# Substitutions in a minibinder against an Imm8 family immunity protein

The target is an Imm8 family immunity protein from the Telluria group.

Target sequence: MKAELKSLDLSSSTAFEDYRPENALNFGIYVTATIGPLCETCGDLFQILVCSRIWFNHRTADGLLLDCRRFEFDGPYSYSTVVQKIKDFVADCEGGSWDELAKQLSIKTHWEFESYRM

Starting binder sequence: DKYDKLLRLLRILIFDFYIAVEILMGEEKQEEFDKLYEKFYKKKDKAKSISELIDLFEIIREAYEKFFDDDDDDLYEEYSSKFEKILEVINQ

Backbone model:
């Protein structure tokens, strides 16, 4: 079973493709990804921290972050680079079931159901 | 359709809230919120009408008041914008 990135949204009213940080070298934002099985239209929600190394180092130095899962970037913010890196990560995941795939995705993301037990 | 759009916005909203609690609060608060998160999804699985989705929205509003009593200007503005977006969809 393979996964596919279906959409990336911000929790605000701003479209993710229109997002621009004030400082392209110091940014941090949570994006909501819809990820589901390849060739299906629905998916689960995953929340992804997208940040620069400088931003992350400042947040961890302040003790403000309890979880280190993230997509970290060294260069200036680029929407296309962020989207491609997320797509590549999702494309590298493969498993025998959706739960196996979602757990692999959870290595760098927060799965909608990671705390929910069936 | 209006039902599906509203349901998706509510899932995004409670998930954003779950992440905020996980990042900003300790294990005791996270365990307390996990019960609320489970309650939300159990009610969501049974919901069939816009009225039932409005009930789910009220669960999220009450959770915000319980978990975020302090005025954090950035957090308040973020969640106020999200609540307004959902109210706009409800009133369409």
């Amino acid at each position: 079973m393979k996964a596919e990135l279906k959409s990336l949204d911000l929790s605000s009213s701003t479209a993710f493709e229109d997002y621009r940080p004030e400082n392209a070298l110091n940014f941090g934002i949570y994006v909501t990804a819809t990820i589901g099985p390849l060739c299906e239209t629905c998916g689960d929600l995953f929340q992804i921290l997208v940040c620069s190394r400088i931003w992350f180092n400042h947040r961890t130095a302040d003790g403000l972050l309890l979880d280190c899962r993230r997509f970290e970037f060294d260069g200036p913010y680029s929407y296309s680079t962020v989207v491609q890196k997320i797509k590549d990560f999702v494309a590298d995941c493969e498993g025998g079931s959706w739960d196996e795939l979602a757990k692999q995705l959870s290595i760098k993301t927060h799965w909608e159901f990671e705390s929910y037990r069936m | 359709d209006k039902y599906d759009k509203l349901l998706r916005l509510l899932r995004i909203l409670i998930f954003d809230f779950y992440i905020a609690v996980e990042i900003l609060m300790g294990e005791e608060k996270q365990e307390e919120f996990d019960k609320l998160y489970e309650k939300f999804y159990k009610k969501k699985d049974k919901a069939k009408s816009i009225s039932e989705l409005i009930d789910l929205f009220e669960i999220i509003r009450e959770a915000y008041e319980k978990f975020f009593d302090d005025d954090d200007d950035d957090l308040y503005e973020e969640y106020s914008s999200k609540f307004e977006k959902i109210l706009e969809v409800i009133n369409q």

All structures and outcomes described here are computational predictions from a structural model, plausible but not verified by experiment.

## Step 1: Lys42Ile

Lys42Ile is disfavored by the calculation. Lys42, on binder helix 2, only grazes target Tyr116, yet with isoleucine the model cannot place the binder reliably. So marginal a contact does not explain the result. The starting design remains the parent.

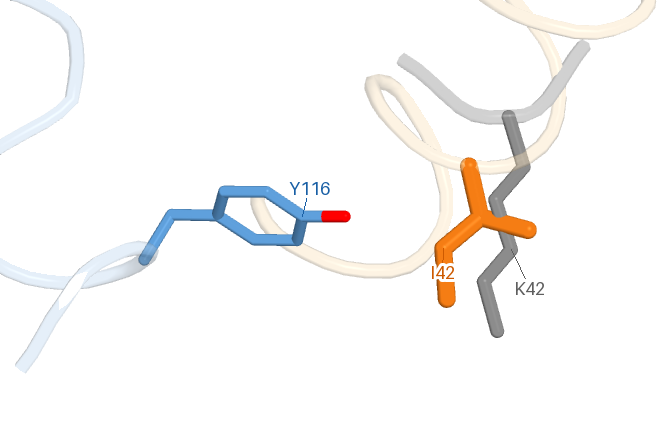
Lys42Ile near target Tyr116, with the old side chain in gray, the new one in orange and target residues in blue. In every panel, a dashed line is a polar contact in that particular model; the discussion ignores those that don't recur across predictions.

## Step 2: Asp34Met + Lys85Arg

This pair is predicted to strengthen binding. On helix 2, Asp34 scarcely reaches target Ser115, whereas the longer, nonpolar methionine lies against both Ser115 and Tyr116. On helix 4, Lys85 brushes target Ser12, and arginine finds no stable partner. Binder Ile23 loses contact with target Tyr30. The methionine packing is a plausible cause, but neither substitution is tested alone. Both enter the parent.

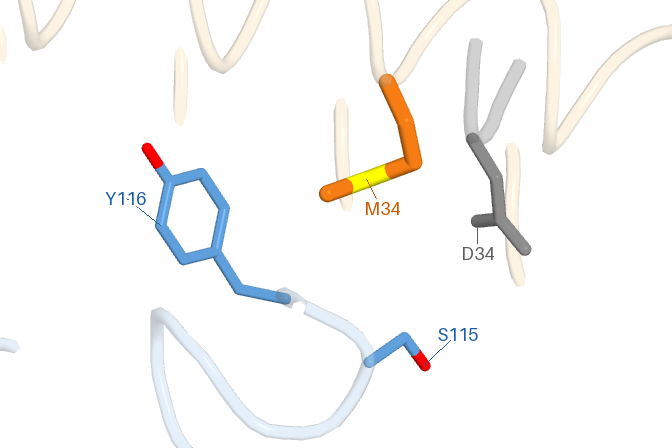
Asp34Met with target Ser115 and Tyr116.

## Step 3: Arg11Phe

The calculation strongly disfavors Arg11Phe. From helix 1, Arg11 hydrogen-bonds to the backbone of target Gly43, rests on Leu45 and forms a salt bridge with Glu112. A phenyl ring can make neither polar interaction, which may be why no dependable pose emerges. Arg11 stays.

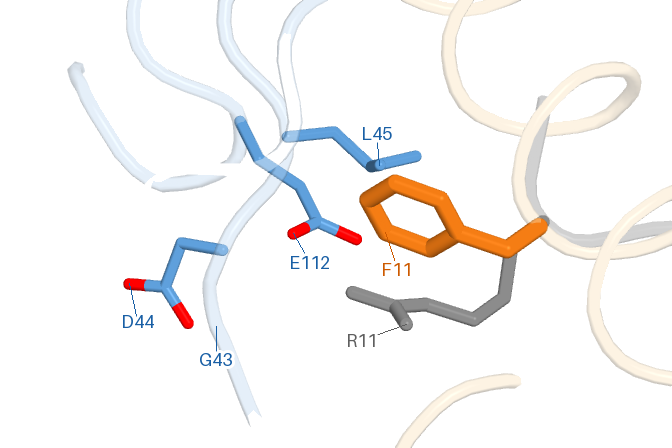
Arg11Phe, overlaid on the parent's pose, with target Gly43, Asp44, Leu45 and Glu112.

## Step 4: Arg8Lys

Binding is predicted to strengthen with Arg8Lys. Lysine preserves the salt bridge from helix 1 to target Asp9 and adds a hydrogen bond to target Ser7, which arginine does not make in the parent. The compact amine may fit better between these strand residues. Lys8 is carried forward.

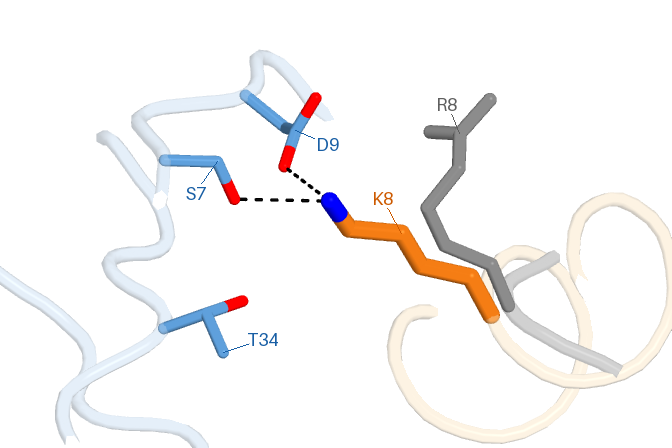
Arg8Lys with target Ser7, Asp9 and Thr34.

## Step 5: Asp72Glu

Asp72Glu leaves predicted binding essentially unchanged. Neither acid engages the target from this binder loop, and the loss of packing between binder Tyr41 and target Glu112 has no evident cost. The parent keeps Asp72.

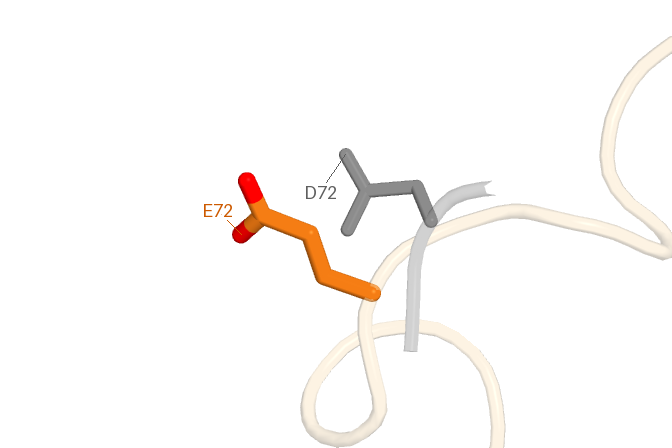
Asp72Glu, with no target residue close enough to draw.

## Step 6: Tyr41Phe

The calculation is indifferent to Tyr41Phe. On helix 2, tyrosine hydrogen-bonds to target Glu112 and packs against Glu112 and Phe113. Phenylalanine retains only the Phe113 contact, and binder Asp16 loses its hydrogen bond to target Gln47. The tyrosine hydroxyl thus appears dispensable, although the parent is unchanged.

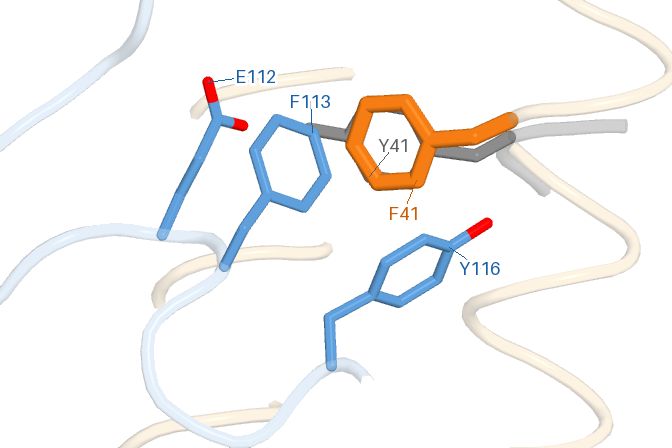
Tyr41Phe with target Glu112, Phe113 and Tyr116.

## Step 7: Ile12Trp

Ile12Trp has no clear effect on predicted binding. On helix 1, isoleucine only skims target Asp9, Thr32 and Leu45, while tryptophan covers Asp9, Leu10, Ser11 and Thr32 and hydrogen-bonds to Thr32. However, binder Lys8 loses its salt bridge, binder Tyr37 leaves target Tyr116, and binder Tyr18 shifts its hydrogen bond from target Ser115 to Glu114. Gains and losses may cancel. Ile12 is retained.

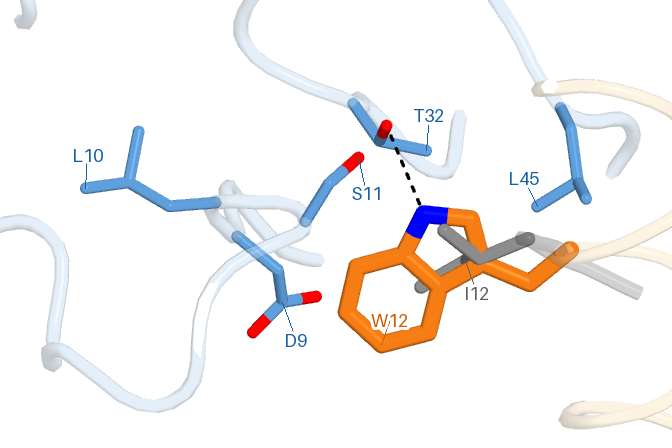
Ile12Trp with target Asp9, Leu10, Ser11, Thr32 and Leu45.

## Step 8: Asp16Thr + Met34Phe

Together, these substitutions are neither favored nor disfavored. Thr16 on helix 1 hydrogen-bonds to target Gln47 just as aspartate does. Met34 contacts target Tyr116 in this parent, and Phe34 spans Ser115 as well. Binder Ile12 gains packing on target Thr32, while binder Tyr18 loses its bond to the Ser115 backbone. Each replacement seems to fill its predecessor's role, and neither is adopted.

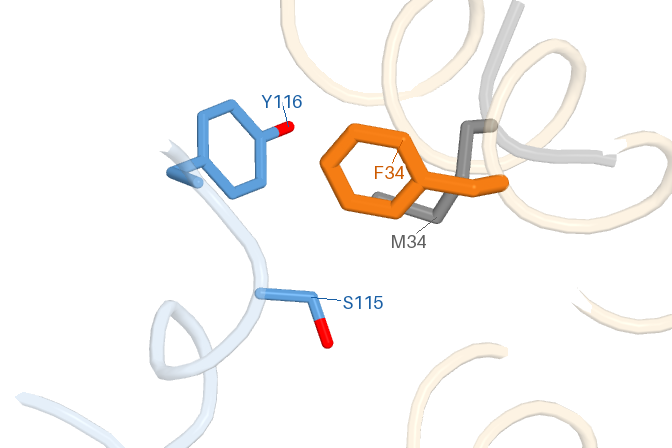
Met34Phe with target Ser115 and Tyr116.

## Step 9: Glu22Asp + Met34Val

A large weakening of binding is predicted for this pair. In the parent, Glu22 on helix 1 lightly touches target His110 and Ser115, and Met34 lies on Tyr116. Both replacements are shorter, and the binder's position becomes uncertain. Lost reach or the lower helix propensity of aspartate and valine could be responsible, but the effect cannot be assigned to either position alone. Both substitutions are discarded.

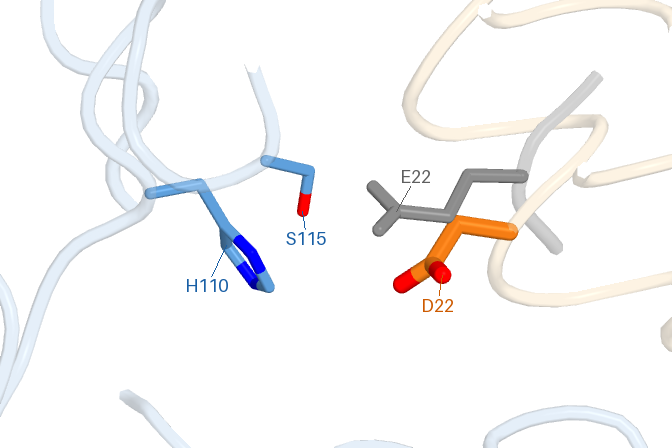
Glu22Asp with target His110 and Ser115.

## Step 10: Lys82Asn

Predicted binding holds steady with Lys82Asn. From helix 4, lysine packs against and hydrogen-bonds to target Ser11, which the shorter asparagine hardly reaches. Binder Asp16 picks up a hydrogen bond to that serine, perhaps compensating, while binder Tyr18 loses packing on target Ser115. Lys82 remains.

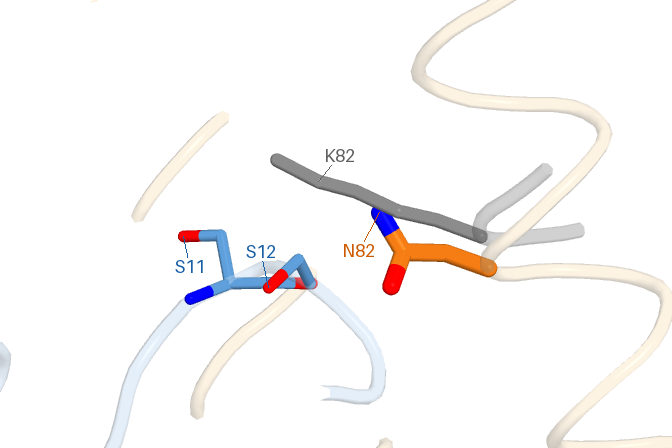
Lys82Asn with target Ser11 and Ser12.

## Step 11: Arg11Asn

Arg11Asn is predicted to weaken binding sharply, and no reliable complex is obtained. Although polar, asparagine is probably too short to reproduce arginine's contacts with target Gly43, Leu45 and Glu112. Together with the phenylalanine result, this suggests a need for both reach and hydrogen bonding. The substitution is dropped.

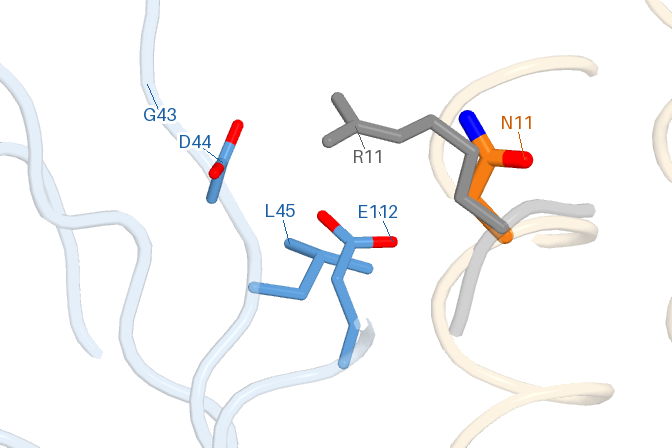
Arg11Asn with target Gly43, Asp44, Leu45 and Glu112.

## Step 12: Ile23Glu + Lys82Thr

The calculation shows no preference between this pair and the parent. Ile23 on helix 1 grazes target Leu66, and glutamate makes no lasting contact. Thr82 gives up lysine's packing on target Ser11 but hydrogen-bonds to its backbone. Again, binder Asp16 bonds to Ser11 and binder Tyr18 loses packing on target Ser115. Both positions appear permissive, and the parent stands.

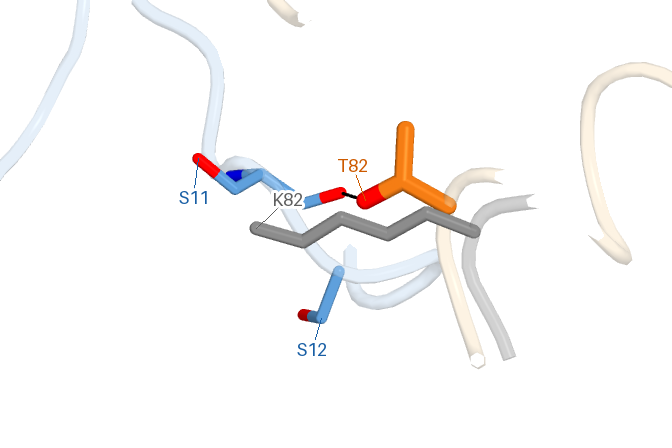
Lys82Thr with target Ser11 and Ser12.

## Step 13: Phe15Met

Phe15Met is neutral in the calculation. From helix 1, phenylalanine sits on target Leu45, Phe46, Gln47, Trp111 and Glu112, and methionine keeps all but Trp111. Binder Ile12 and Ile19 gain contact with target Thr32 and Tyr30, respectively, while binder Tyr18 and Tyr37 shift as in step 7. Nonpolar bulk seems to matter more here than aromaticity. Phe15 is kept.

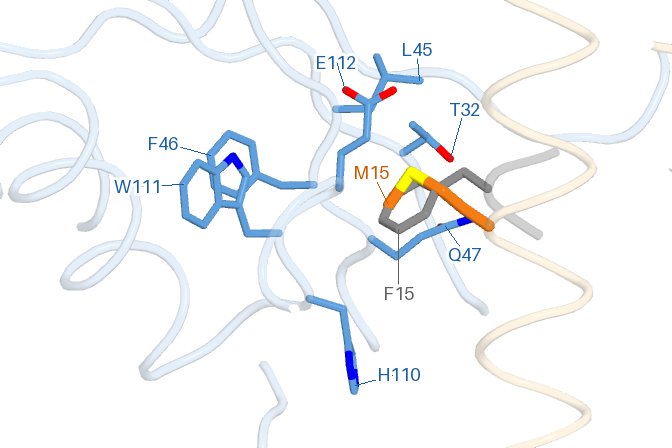
Phe15Met with target Thr32, Leu45, Phe46, Gln47, His110, Trp111 and Glu112.

## Step 14: Tyr41Gly

Tyr41Gly is favored by the calculation. Glycine gives up tyrosine's contacts with target Glu112 and Phe113, but binder Tyr37, a helical turn away, now hydrogen-bonds to Glu112 and packs against Phe113. Binder Ile12 also settles onto target Asp9. Against this, the binder loses Phe15 packing on target Trp111 and the hydrogen bonds from Asp16 to Gln47 and from Tyr18 to Ser115. Removing the ring, which phenylalanine preserves, may give Tyr37 room to fit better. Gly41 joins the parent.

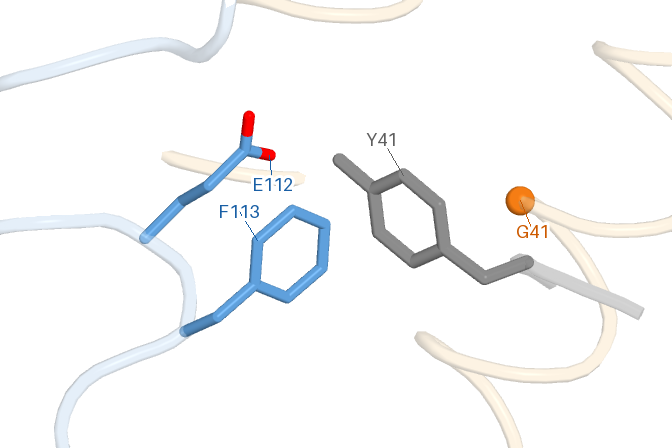
Tyr41Gly with target Glu112 and Phe113.

## Step 15: Glu38Gln

The model predicts stronger binding for Glu38Gln. Both residues lie against target Tyr116 from helix 2, and a backbone hydrogen bond to it disappears with glutamine, so the contacts do not account for the gain. Removing a negative charge near a target segment containing Glu112 and Glu114 might help. Gln38 is carried forward.

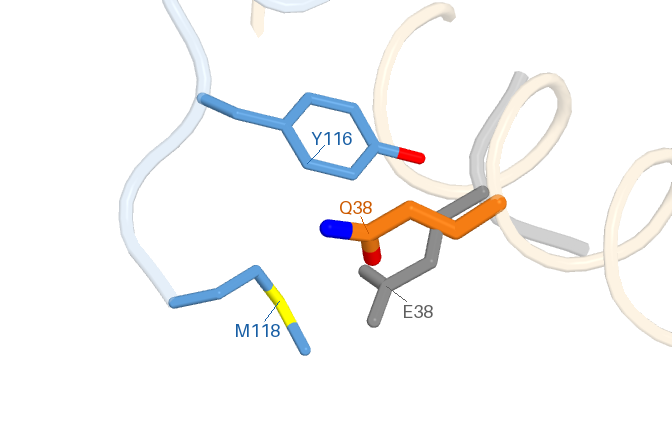
Glu38Gln with target Tyr116 and Met118.

## Step 16: Glu22Lys

Glu22Lys is heavily disfavored by the calculation. In this parent, Glu22 hydrogen-bonds to target His110 and Ser115. Lysine trades those bonds for a salt bridge with target Glu114, and binder Arg85 loses contact with target Ser13. The site may need an acceptor with glutamate's reach, consistent with step 9, although position 34 also changes there. Glu22 stays.

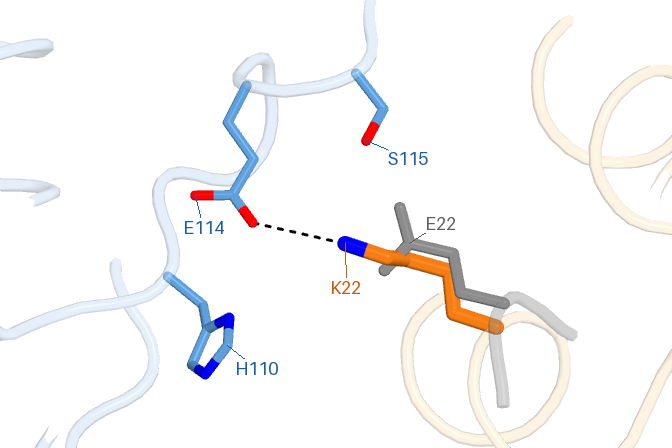
Glu22Lys with target His110, Glu114 and Ser115.

## Step 17: Glu58Asn

No appreciable change in binding is predicted for Glu58Asn. Neither side chain makes steady contact with the target from helix 3, and the parent keeps glutamate.

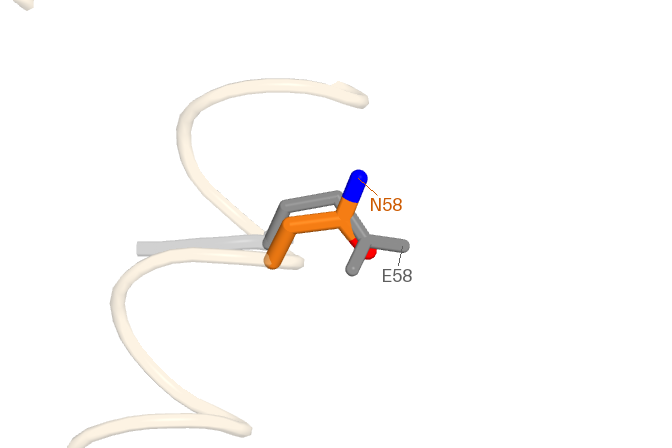
Glu58Asn, with no target residue close enough to draw.

## Step 18: Lys42Ser

Lys42Ser makes little difference to the calculation. Neither residue holds a target contact, and binder Glu22 loses its hydrogen bond to target Ser115 without evident penalty. This position may simply suit polar residues better than the isoleucine of step 1, though the parents differ. Lys42 is retained.

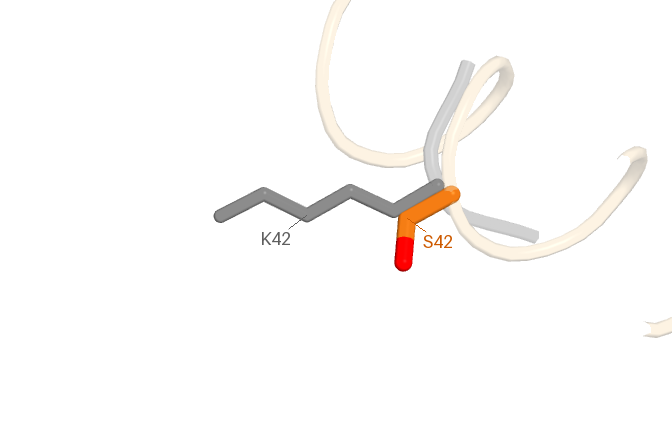
Lys42Ser, with no target residue close enough to draw.

## Step 19: Arg11His

With Arg11His, predicted binding stays about level. Histidine still packs against target Leu45 and replaces the Glu112 salt bridge with a hydrogen bond. The bond to target Gly43 is lost, as is that between binder Glu22 and target Ser115. Histidine combines a packing surface with a donor that reaches Glu112, which may distinguish it from phenylalanine and asparagine, both tested in earlier parents. The parent keeps Arg11.

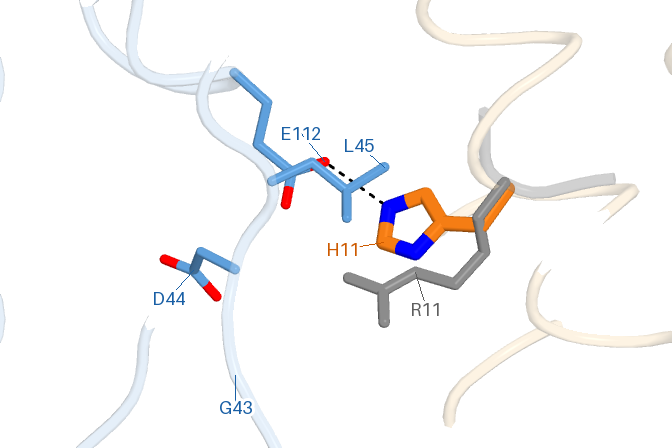
Arg11His with target Gly43, Asp44, Leu45 and Glu112.

## Final design

The best design is that of step 15, carrying Arg8Lys + Asp34Met + Glu38Gln + Tyr41Gly + Lys85Arg. It is predicted to bind far more strongly than the starting design, with a confidently modelled interface.

Final binder sequence: DKYDKLLKLLRILIFDFYIAVEILMGEEKQEEFMKLYQKFGKKKDKAKSISELIDLFEIIREAYEKFFDDDDDDLYEEYSSKFERILEVINQ

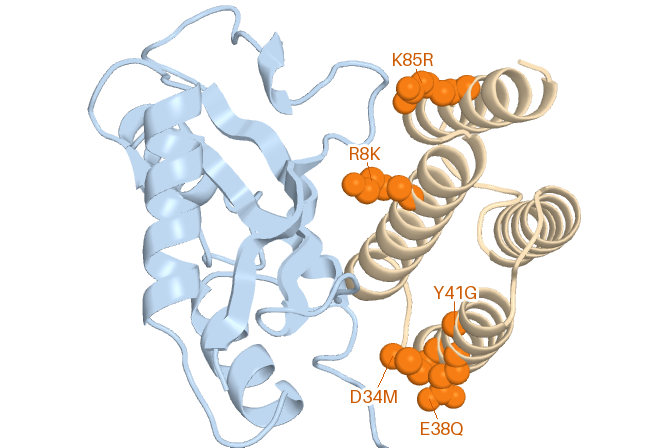
The final complex, with the target in pale blue, the binder in pale orange and side chains that differ from the start as orange spheres.

## What the target wants from a binder

The predictions favor a helix 1 that combines nonpolar packing with well-placed polar groups. Binder position 15 suits phenylalanine or methionine over target Leu45, Phe46 and Gln47, flanked by Ile12 on target Asp9, Ser11 and Thr32 and by Ile19 on Gln47. Lysine is preferred at position 8, facing target Ser7 and Asp9. Position 11 calls for arginine or histidine, which cover target Leu45 and bond to Glu112, and position 22 for glutamate, facing target His110 and Ser115.

On helix 2, the calculation favors a large nonpolar residue at position 34 and glutamine at 38, both against target Tyr116. Glycine is preferred at 41, with Tyr37 engaging target Glu112 and Phe113. On helix 4, Lys82 and Arg85 touch target Ser11 and Ser13, though position 82 also accepts small polar residues.

The predictions argue against phenylalanine or asparagine at binder position 11, lysine at 22, isoleucine at 42, and shortening 22 and 34 together. Extra contacts alone, such as those of tryptophan at 12, bring no computed gain.